Interviewer: The target is the addiction module toxin RelE from Coriobacteriales: MHSCAVVYSPLALQDLDDIWDYIAVEQDNPAAAERIAEGILARIDLLSSFPESGTPLSSIYPLRSDYRFVVCGNYLAFYRFHQKVYIDRVLHRKRDYLQILLAK

The starting nanobody, numbered sequentially along its chain, is: QVQLQESGGGLVQAGGSLRLSCAASEHISSFRIVGWFRQAPGKEREFVAAIRLSSGYTYYADSVKGRFTISRDNAKRTQYLQMSSLKPEDTAVYYCAAGDGPALLFFRGRADYWGQGTQVTVSS

Co-folded model of the target and the binder:
């Protein structure tokens, strides 16, 4: 079975770095930062084999969207699947992520 | 292609200092983190120090904190590792590295670009 490529957007990479910096530096907890970041990356990596396993955003909210997401502990990884998996954002579940994702 | 080239290695007595340099062949806007790893004979390569390019945050392995300082000069596409209070245990080949992916992968030694290494030998 072929796996599909997973591509991180510049904003998703910044989101991951911000998560790491917040936990490791601001909270002085590098062990938790490593565990949490590794868990996020591992869950995203599964999308290479199961690209449609994430929840469609349109299945939860009455909006037109090709976004899907996967739950990574307290974080949601938002992506689109069009031949490749495009990771657009990685955001804390309690943030106003709809405004962040859909704002112009 | 991006090439990383280390210089500044050599033989130094314990307690001495040495400054390593790493030059990149071109400026790459995708670089997010740059840093150093080292490998002693018979041991696995280990993280030494890194600097996050966007924030300037610096990171150090516990074994080198307070003795080593990482810095960069973007105009010259060069990063430096200032090593002080050197110990025989610091003897290793030092590798310059850069990453354009998530920072966690870099800290685990999965950098996207590597230099060929420069030998540092600290005599007792």
């Amino acid at each position: 079975m072929h796996s599909c490529a997973v591509v991180y957007s510049p904003l998703a990479l910044q989101d991951l770095d911000d998560i790491w910096d917040y936990i490791a530096v601001e909270q002085d907890n590098p062990a938790a930062a490593e565990r949490i970041a590794e868990g996020i990356l591992a869950r995203i990596d599964l999308l290479s084999s199961f690209p449609e396993s994430g929840t469609p955003l349109s299945s939860i909210y009455p909006l037109r969207s090709d976004y899907r997401f996967v739950v990574c502990g307290n974080y949601l990884a938002f992506y689109r699947f069009h031949q490749k998996v495009y990771i657009d954002r990685v955001l804390h579940r309690k943030r106003d992520y709809l405004q962040i994702l859909l704002a112009k | 292609q991006v090439q990383l080239q280390e210089s500044g290695g050599g033989l130094v007595q314990a307690g001495g200092s040495l400054r390593l340099s790493c030059a990149a062949s071109e400026h790459i806007s995708s670089f997010r983190i740059v840093g150093w790893f080292r490998q002693a004979p018979g041991k696995e390569r280990e993280f030494v120090a890194a600097i996050r390019l966007s924030s300037g945050y610096t990171y150090y392995a516990d074994s080198v904190k307070g003795r080593f300082t990482i810095s960069r000069d973007n105009a010259k596409r060069t990063q430096y590792l200032q090593m002080s209070s050197l110990k025989p245990e610091d003897t290793a080949v030092y590798y310059c590295a850069a990453g354009d992916g998530p920072a966690l992968l870099f800290f685990r030694g999965r950098a996207d670009y590597w230099g060929q290494g420069t030998q540092v030998t600290v005599s007792s």

Designer: Every structure here is predicted, and every binding outcome is inferred from those structures rather than measured.

Interviewer: The first round changes the binder's Arg52 to His, in CDR2. What happens?

Designer: Predicted binding is greatly reduced. Arg52 lies against the target's Asp17 and forms salt bridges with it and Asp21. With histidine, no reliable complex emerges. The shorter, mostly neutral side chain probably cannot serve this acidic patch.

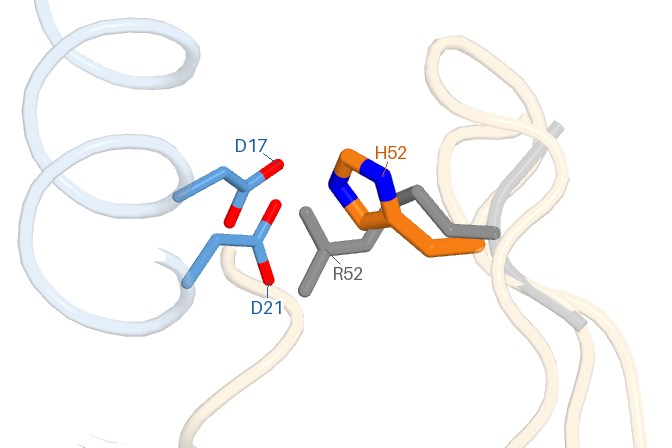
Arg52 to His, overlaid on the earlier pose near Asp17 and Asp21, with the old side chain gray, the new one orange and target residues blue. Only one of the repeated predictions is pictured each time, with dashes for its possible hydrogen bonds; a bond that most other predictions lack is treated as absent in the text.

Interviewer: Back on the starting design, what about Arg108 to Gln, in CDR3?

Designer: That is predicted to be neutral. Arginine pairs with the target's Glu34 and Glu38, whereas glutamine only grazes them. Those salt bridges apparently add little overall, so the starting design stays the running best.

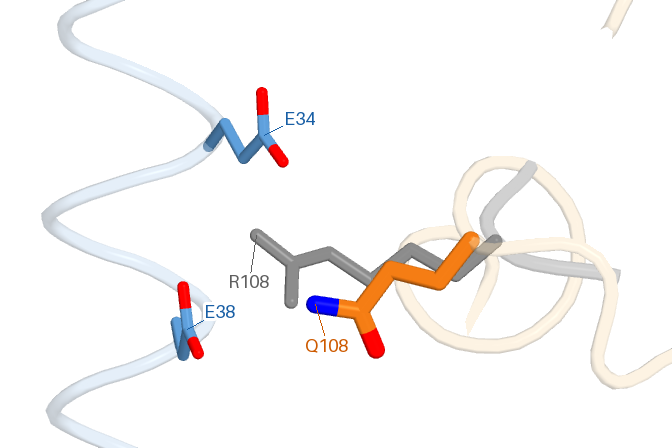
Arg108 to Gln, beside the target's Glu34 and Glu38.

Interviewer: And Leu104 to Phe, in the same loop?

Designer: Predicted binding is greatly improved, making this the running best. Leucine touches the target's Trp20, Ala37, Glu38 and Leu41. Phenylalanine keeps all but Glu38, while the binder's Pro102 loses touch with Leu41. The broader ring plausibly fills this hydrophobic patch better.

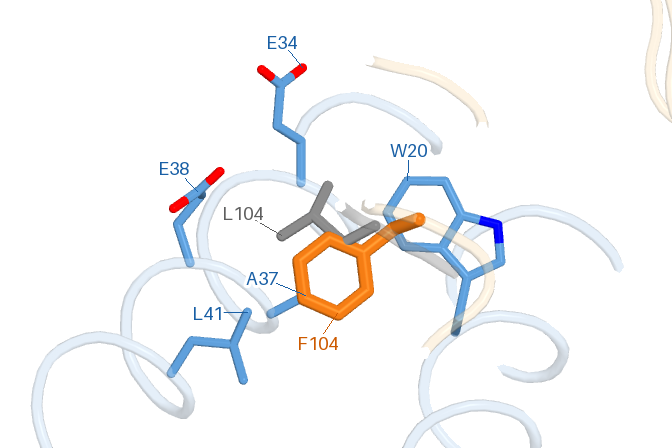
Leu104 to Phe, among the target's Trp20, Ala37, Glu38 and Leu41.

Interviewer: What comes of pairing Ala103 to Thr with Arg108 to Tyr, both in CDR3?

Designer: The pair is predicted to be deleterious. Threonine keeps alanine's backbone hydrogen bond to the target's Asp17 and adds a side-chain bond and packing there. Tyrosine rests against the target's Glu34 without arginine's salt bridges, and the binder's Tyr57 loses contact with the target's Asp21. This round cannot separate the replacements' effects.

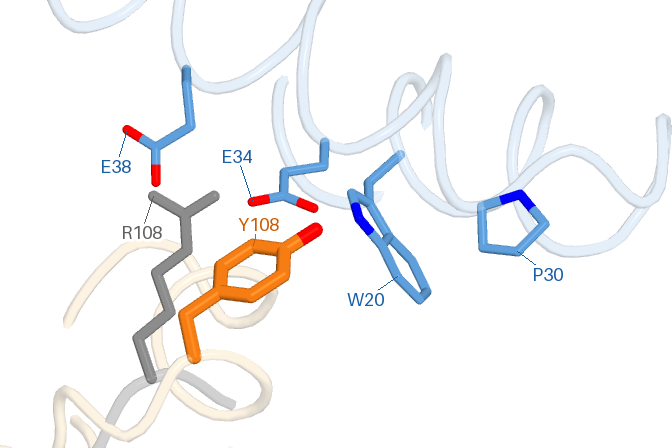
Arg108 to Tyr, with the target's Trp20, Pro30, Glu34 and Glu38.

Interviewer: How does Ala103 to Thr do alone?

Designer: Again, predicted binding is reduced. Threonine makes the same additions at the target's Asp17, while the binder's Phe104 gains packing against the target's Glu38 and Arg108 loses it. These contacts don't explain the decline, but an extra hydrogen bond evidently guarantees nothing.

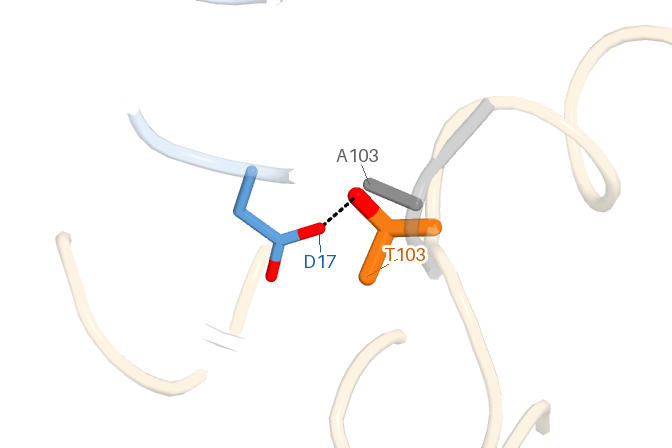
Ala103 to Thr, next to the target's Asp17.

Interviewer: With alanine still at 103, what about Phe107 to Ile plus Arg108 to Tyr?

Designer: Together they are predicted to be beneficial, and both enter the running best. Isoleucine keeps phenylalanine's contact with the target's Trp20. Tyrosine gives up the salt bridges but nestles against the target's Trp20 and Glu34, hydrogen bonding to the tryptophan and the glutamate's backbone. A smaller neighbor may give it room, though neither replacement is tested alone.

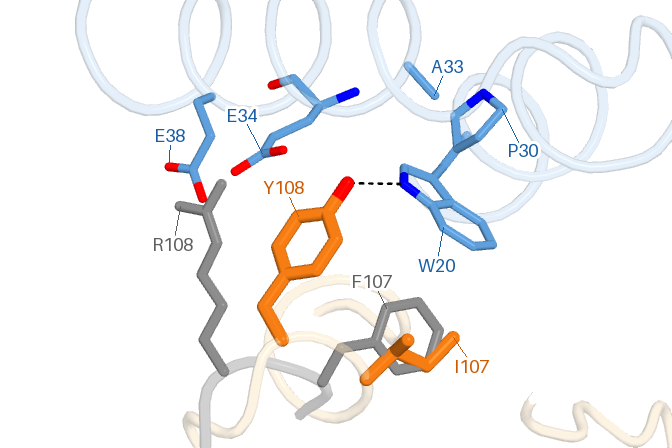
Phe107 to Ile and Arg108 to Tyr, near the target's Trp20, Glu34 and Glu38.

Interviewer: The next round combines Ile33 to Val, in CDR1, with Ala103 to Thr.

Designer: Predicted binding is improved, and both are carried forward. Neither residue at 33 has a lasting target contact. Threonine again adds a hydrogen bond to the target's Asp17, and the binder's Phe104 now reaches the target's Leu16. Valine or the earlier changes at 107 and 108 may let the loop accommodate threonine, but the credit cannot be assigned.

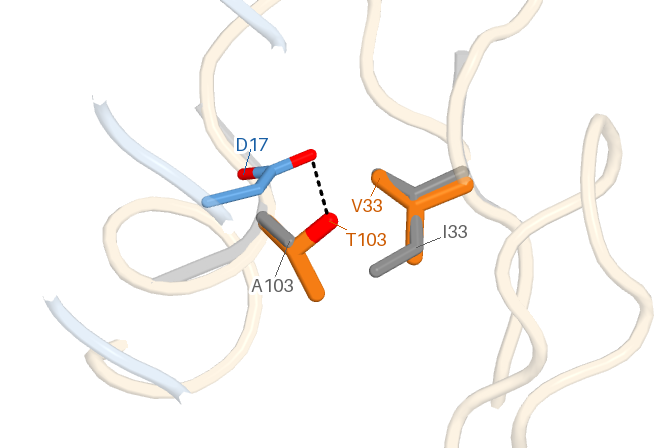
Ile33 to Val and Ala103 to Thr, with the target's Asp17.

Interviewer: What does Arg110 to Lys do, further along CDR3?

Designer: It leaves predicted binding essentially unchanged. Arginine forms a salt bridge with the target's Glu38, while lysine finds no steady partner. As at position 108, pairing with this glutamate seems dispensable. The running best keeps arginine.

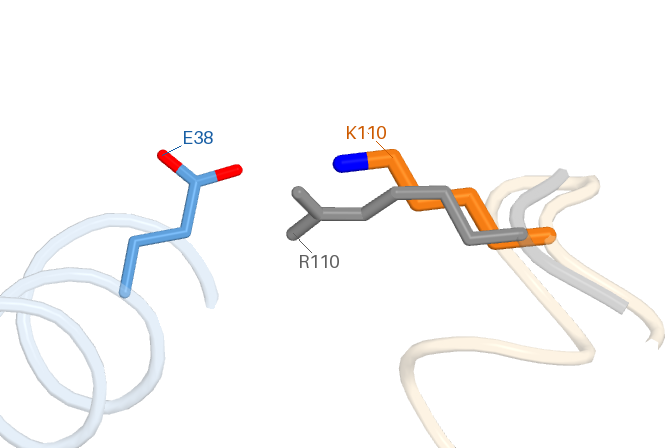
Arg110 to Lys, near the target's Glu38.

Interviewer: How about Tyr57 to Met, in CDR2, together with Phe104 to Tyr?

Designer: The combination is predicted to be strongly deleterious, and no dependable binding arrangement appears. Tyr57 has no stable target contact by now, whereas Phe104 sits among the target's Leu16, Trp20, Ala37 and Leu41. Burying a hydroxyl there could be costly, although methionine may also contribute.

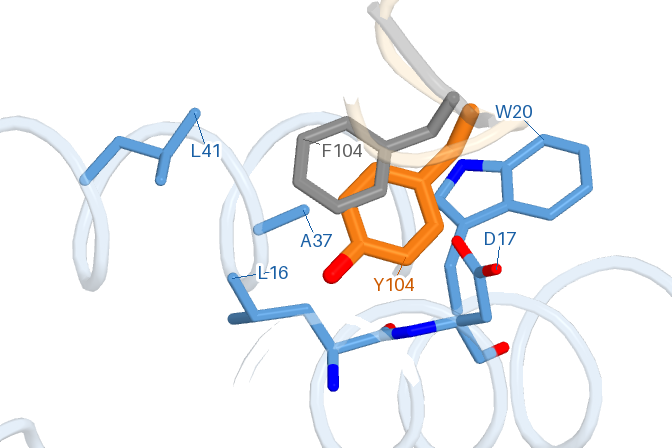
Phe104 to Tyr, overlaid on the earlier pose among the target's Leu16, Trp20, Ala37 and Leu41.

Interviewer: And Leu105 to Phe, in CDR3?

Designer: Predicted binding is sharply reduced. Both side chains touch the target's Leu41. Elsewhere, the binder's Tyr57 regains contact with the target's Asp21, but Tyr108 loses its hydrogen bond to the target's Trp20. The bulky ring may push the loop out of position.

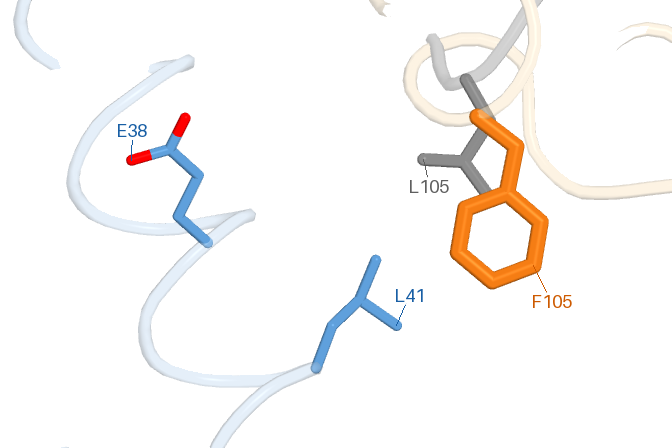
Leu105 to Phe, beside the target's Glu38 and Leu41.

Interviewer: What about Leu105 to His?

Designer: This is also predicted to be deleterious, though less so. Histidine still meets the target's Leu41, so the contacts offer no explanation. Perhaps a rigid ring fits poorly here.

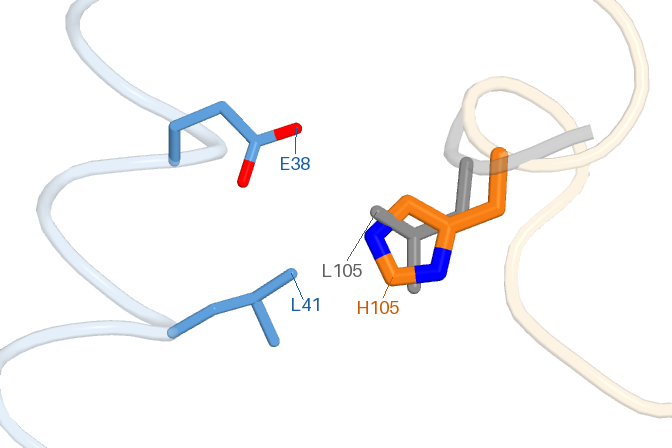
Leu105 to His, beside the target's Glu38 and Leu41.

Interviewer: Now take Thr103 to Arg along with Tyr108 to His.

Designer: Predicted binding is greatly reduced, and the complex becomes too uncertain to read new contacts. In the running best, Thr103 hydrogen bonds to the target's Asp17, and Tyr108 engages the target's Trp20 and Glu34. Arginine may be too large despite its complementary charge, or histidine too short to stand in for tyrosine.

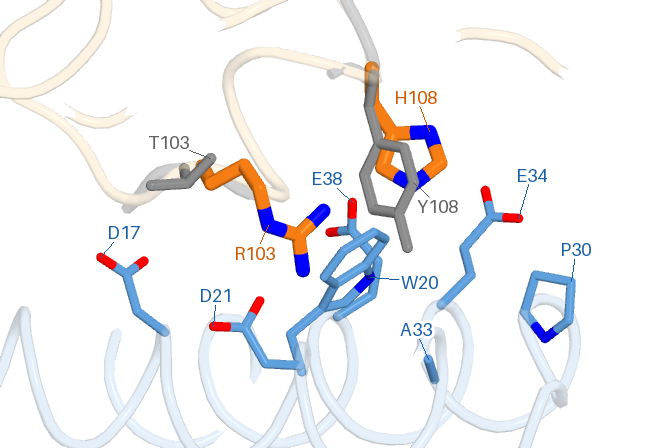
Thr103 to Arg and Tyr108 to His, overlaid on the earlier pose near the target's Asp17, Trp20 and Glu34.

Interviewer: Over in CDR2, how does Tyr59 to Asn fare?

Designer: It is predicted to be highly deleterious. Tyrosine leans against the target's Trp20 and Asp21 and hydrogen bonds to the latter. Asparagine holds neither, and the binder's Arg52 loses its salt bridge to the target's Asp17. A short amide probably lacks the necessary reach and surface.

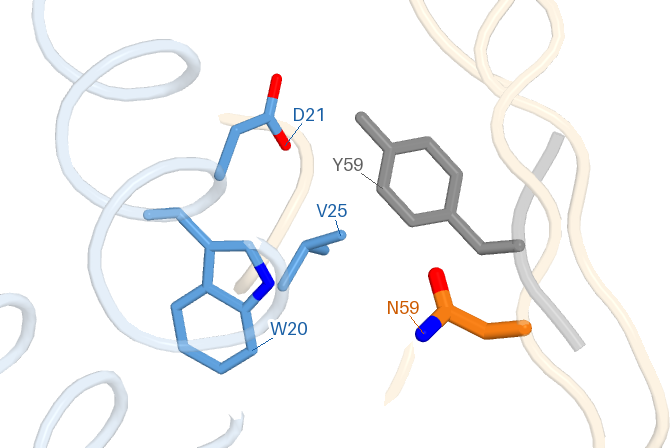
Tyr59 to Asn, near the target's Trp20, Asp21 and Val25.

Interviewer: And Tyr59 to Asp?

Designer: Here too, predicted binding is greatly reduced. Aspartate makes no lasting contact, the binder's Arg52 lets go of the target's Asp17, and Pro102 leaves the target's Leu16. New contacts from the binder's Arg32, Thr103 and Tyr108 don't compensate. Losing the ring is the likely shared problem, and negative charge near the target's Asp21 may add to it.

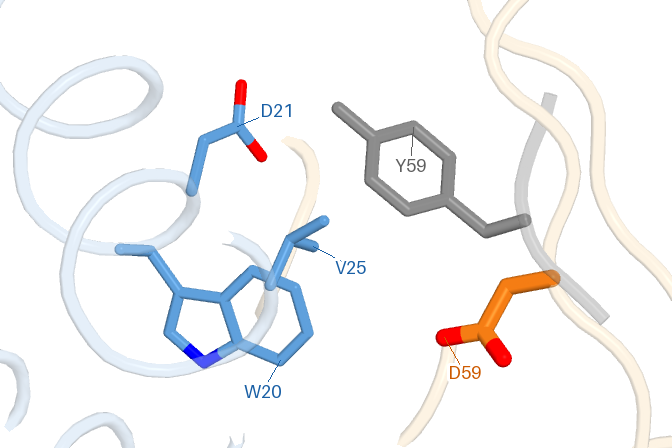
Tyr59 to Asp, near the target's Trp20, Asp21 and Val25.

Interviewer: What happens with Leu105 to Ser?

Designer: Predicted binding is improved, so serine joins the running best. It only brushes the target's Leu41, which leucine rests against. No new contact explains the gain, but given the results for both rings, a small side chain may let the loop settle more easily.

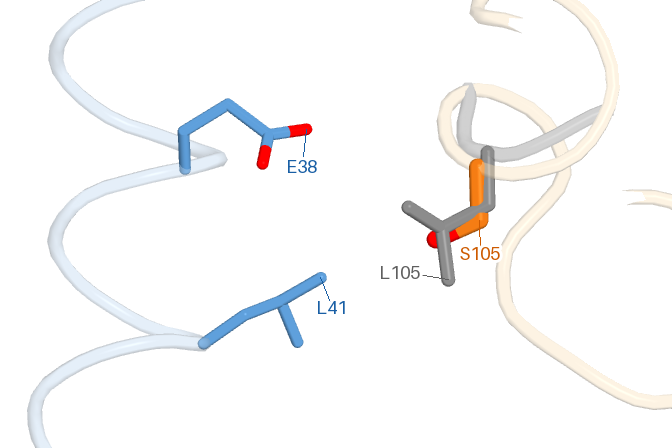
Leu105 to Ser, beside the target's Glu38 and Leu41.

Interviewer: With serine in place, what does Tyr59 to Asn do?

Designer: It is still predicted to be strongly deleterious. Tyrosine's contacts with the target's Trp20 and Asp21 vanish. The binder's Ile107 also leaves Trp20, Tyr108 loses its hydrogen bond there, and Arg110 loses its salt bridge to the target's Glu38. This suggests Tyr59 helps seat CDR3 as well.

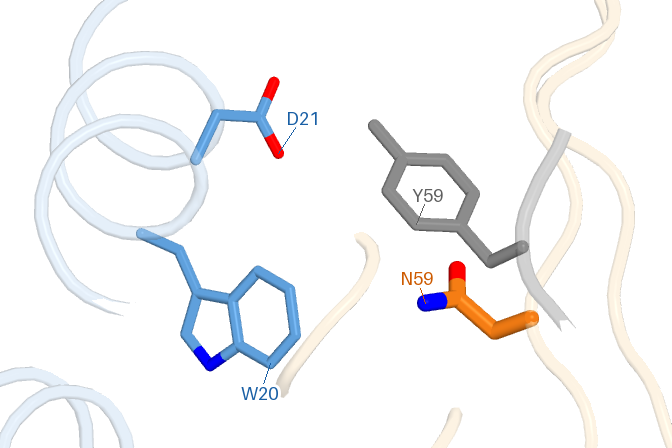
Tyr59 to Asn, near the target's Trp20 and Asp21.

Interviewer: What about Arg32 to Tyr, in CDR1?

Designer: Predicted binding is severely reduced, with no trustworthy placement on the target. Arginine lies along the target's Leu13 and forms a salt bridge with its Asp17. Tyrosine could offer packing but no positive charge, which probably matters here.

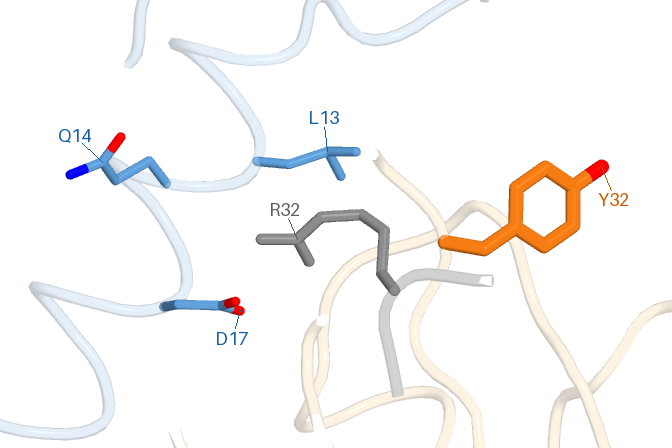
Arg32 to Tyr, overlaid on the earlier pose near the target's Leu13, Gln14 and Asp17.

Interviewer: And Arg52 to Gly combined with Phe104 to Leu?

Designer: That pair is predicted to be highly deleterious, and no convincing complex forms. Glycine removes the side chain that pairs with the target's Asp17 and Asp21, while leucine shrinks the one filling the hydrophobic patch. Earlier single replacements favor arginine and phenylalanine, so both losses probably contribute.

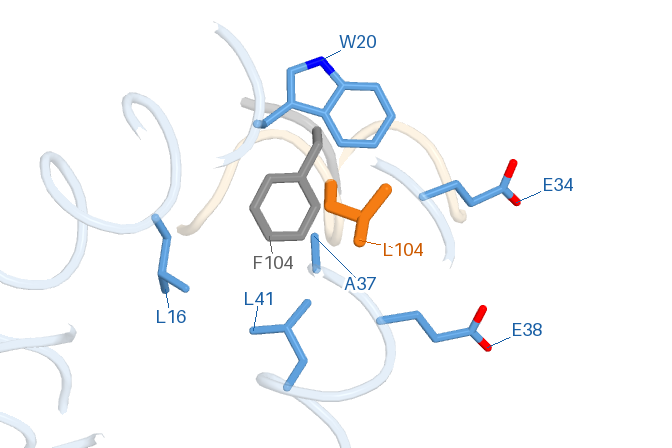
Phe104 to Leu, overlaid on the earlier pose among the target's Leu16, Trp20, Ala37 and Leu41.

Interviewer: Which design is best overall?

Designer: The one carrying Ile33 to Val, Ala103 to Thr, Leu104 to Phe, Leu105 to Ser, Phe107 to Ile and Arg108 to Tyr. Its predicted binding is greatly improved over the start, and its interface is modelled with confidence.

Its sequence is: QVQLQESGGGLVQAGGSLRLSCAASEHISSFRVVGWFRQAPGKEREFVAAIRLSSGYTYYADSVKGRFTISRDNAKRTQYLQMSSLKPEDTAVYYCAAGDGPTFSFIYGRADYWGQGTQVTVSS

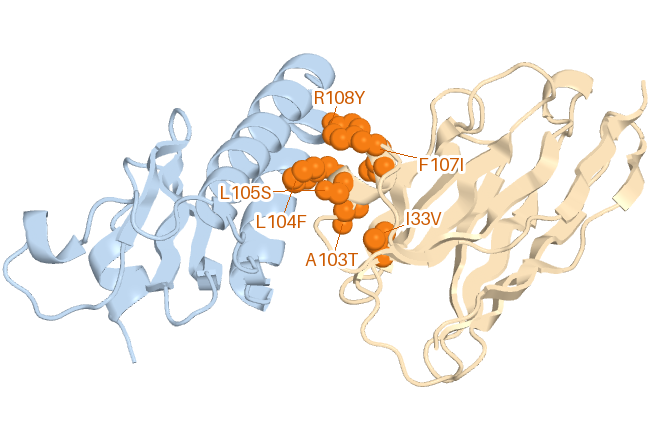
The whole final complex, with the target pale blue, the binder pale orange and side chains that differ from the start as orange spheres.

Interviewer: So what does this target want from a binder?

Designer: The predictions favor a binder that matches both the acidic and hydrophobic parts of a helical surface. Arginines at binder positions 32 and 52 meet the target's Asp17, with Arg52 also reaching Asp21. Tyrosine at 59 supplies a ring for the target's Trp20 and a hydrogen bond for Asp21.

In CDR3, they favor phenylalanine at 104 against the target's Leu16, Trp20, Ala37 and Leu41, with the binder's Pro102 covering Leu13 and Leu16 nearby. Small serine suits 105. Isoleucine at 107 and tyrosine at 108 are favored as a pair around Trp20, while threonine at 103 depends on context, appearing in an improvement only alongside that pair and valine at 33.

The predictions argue against giving up the arginines at 32 and 52, putting short polar residues at 59, or placing rings at 105, and more tentatively against a hydroxyl at 104. Salt bridges to the target's Glu34 and Glu38 appear much less important than those to Asp17 and Asp21.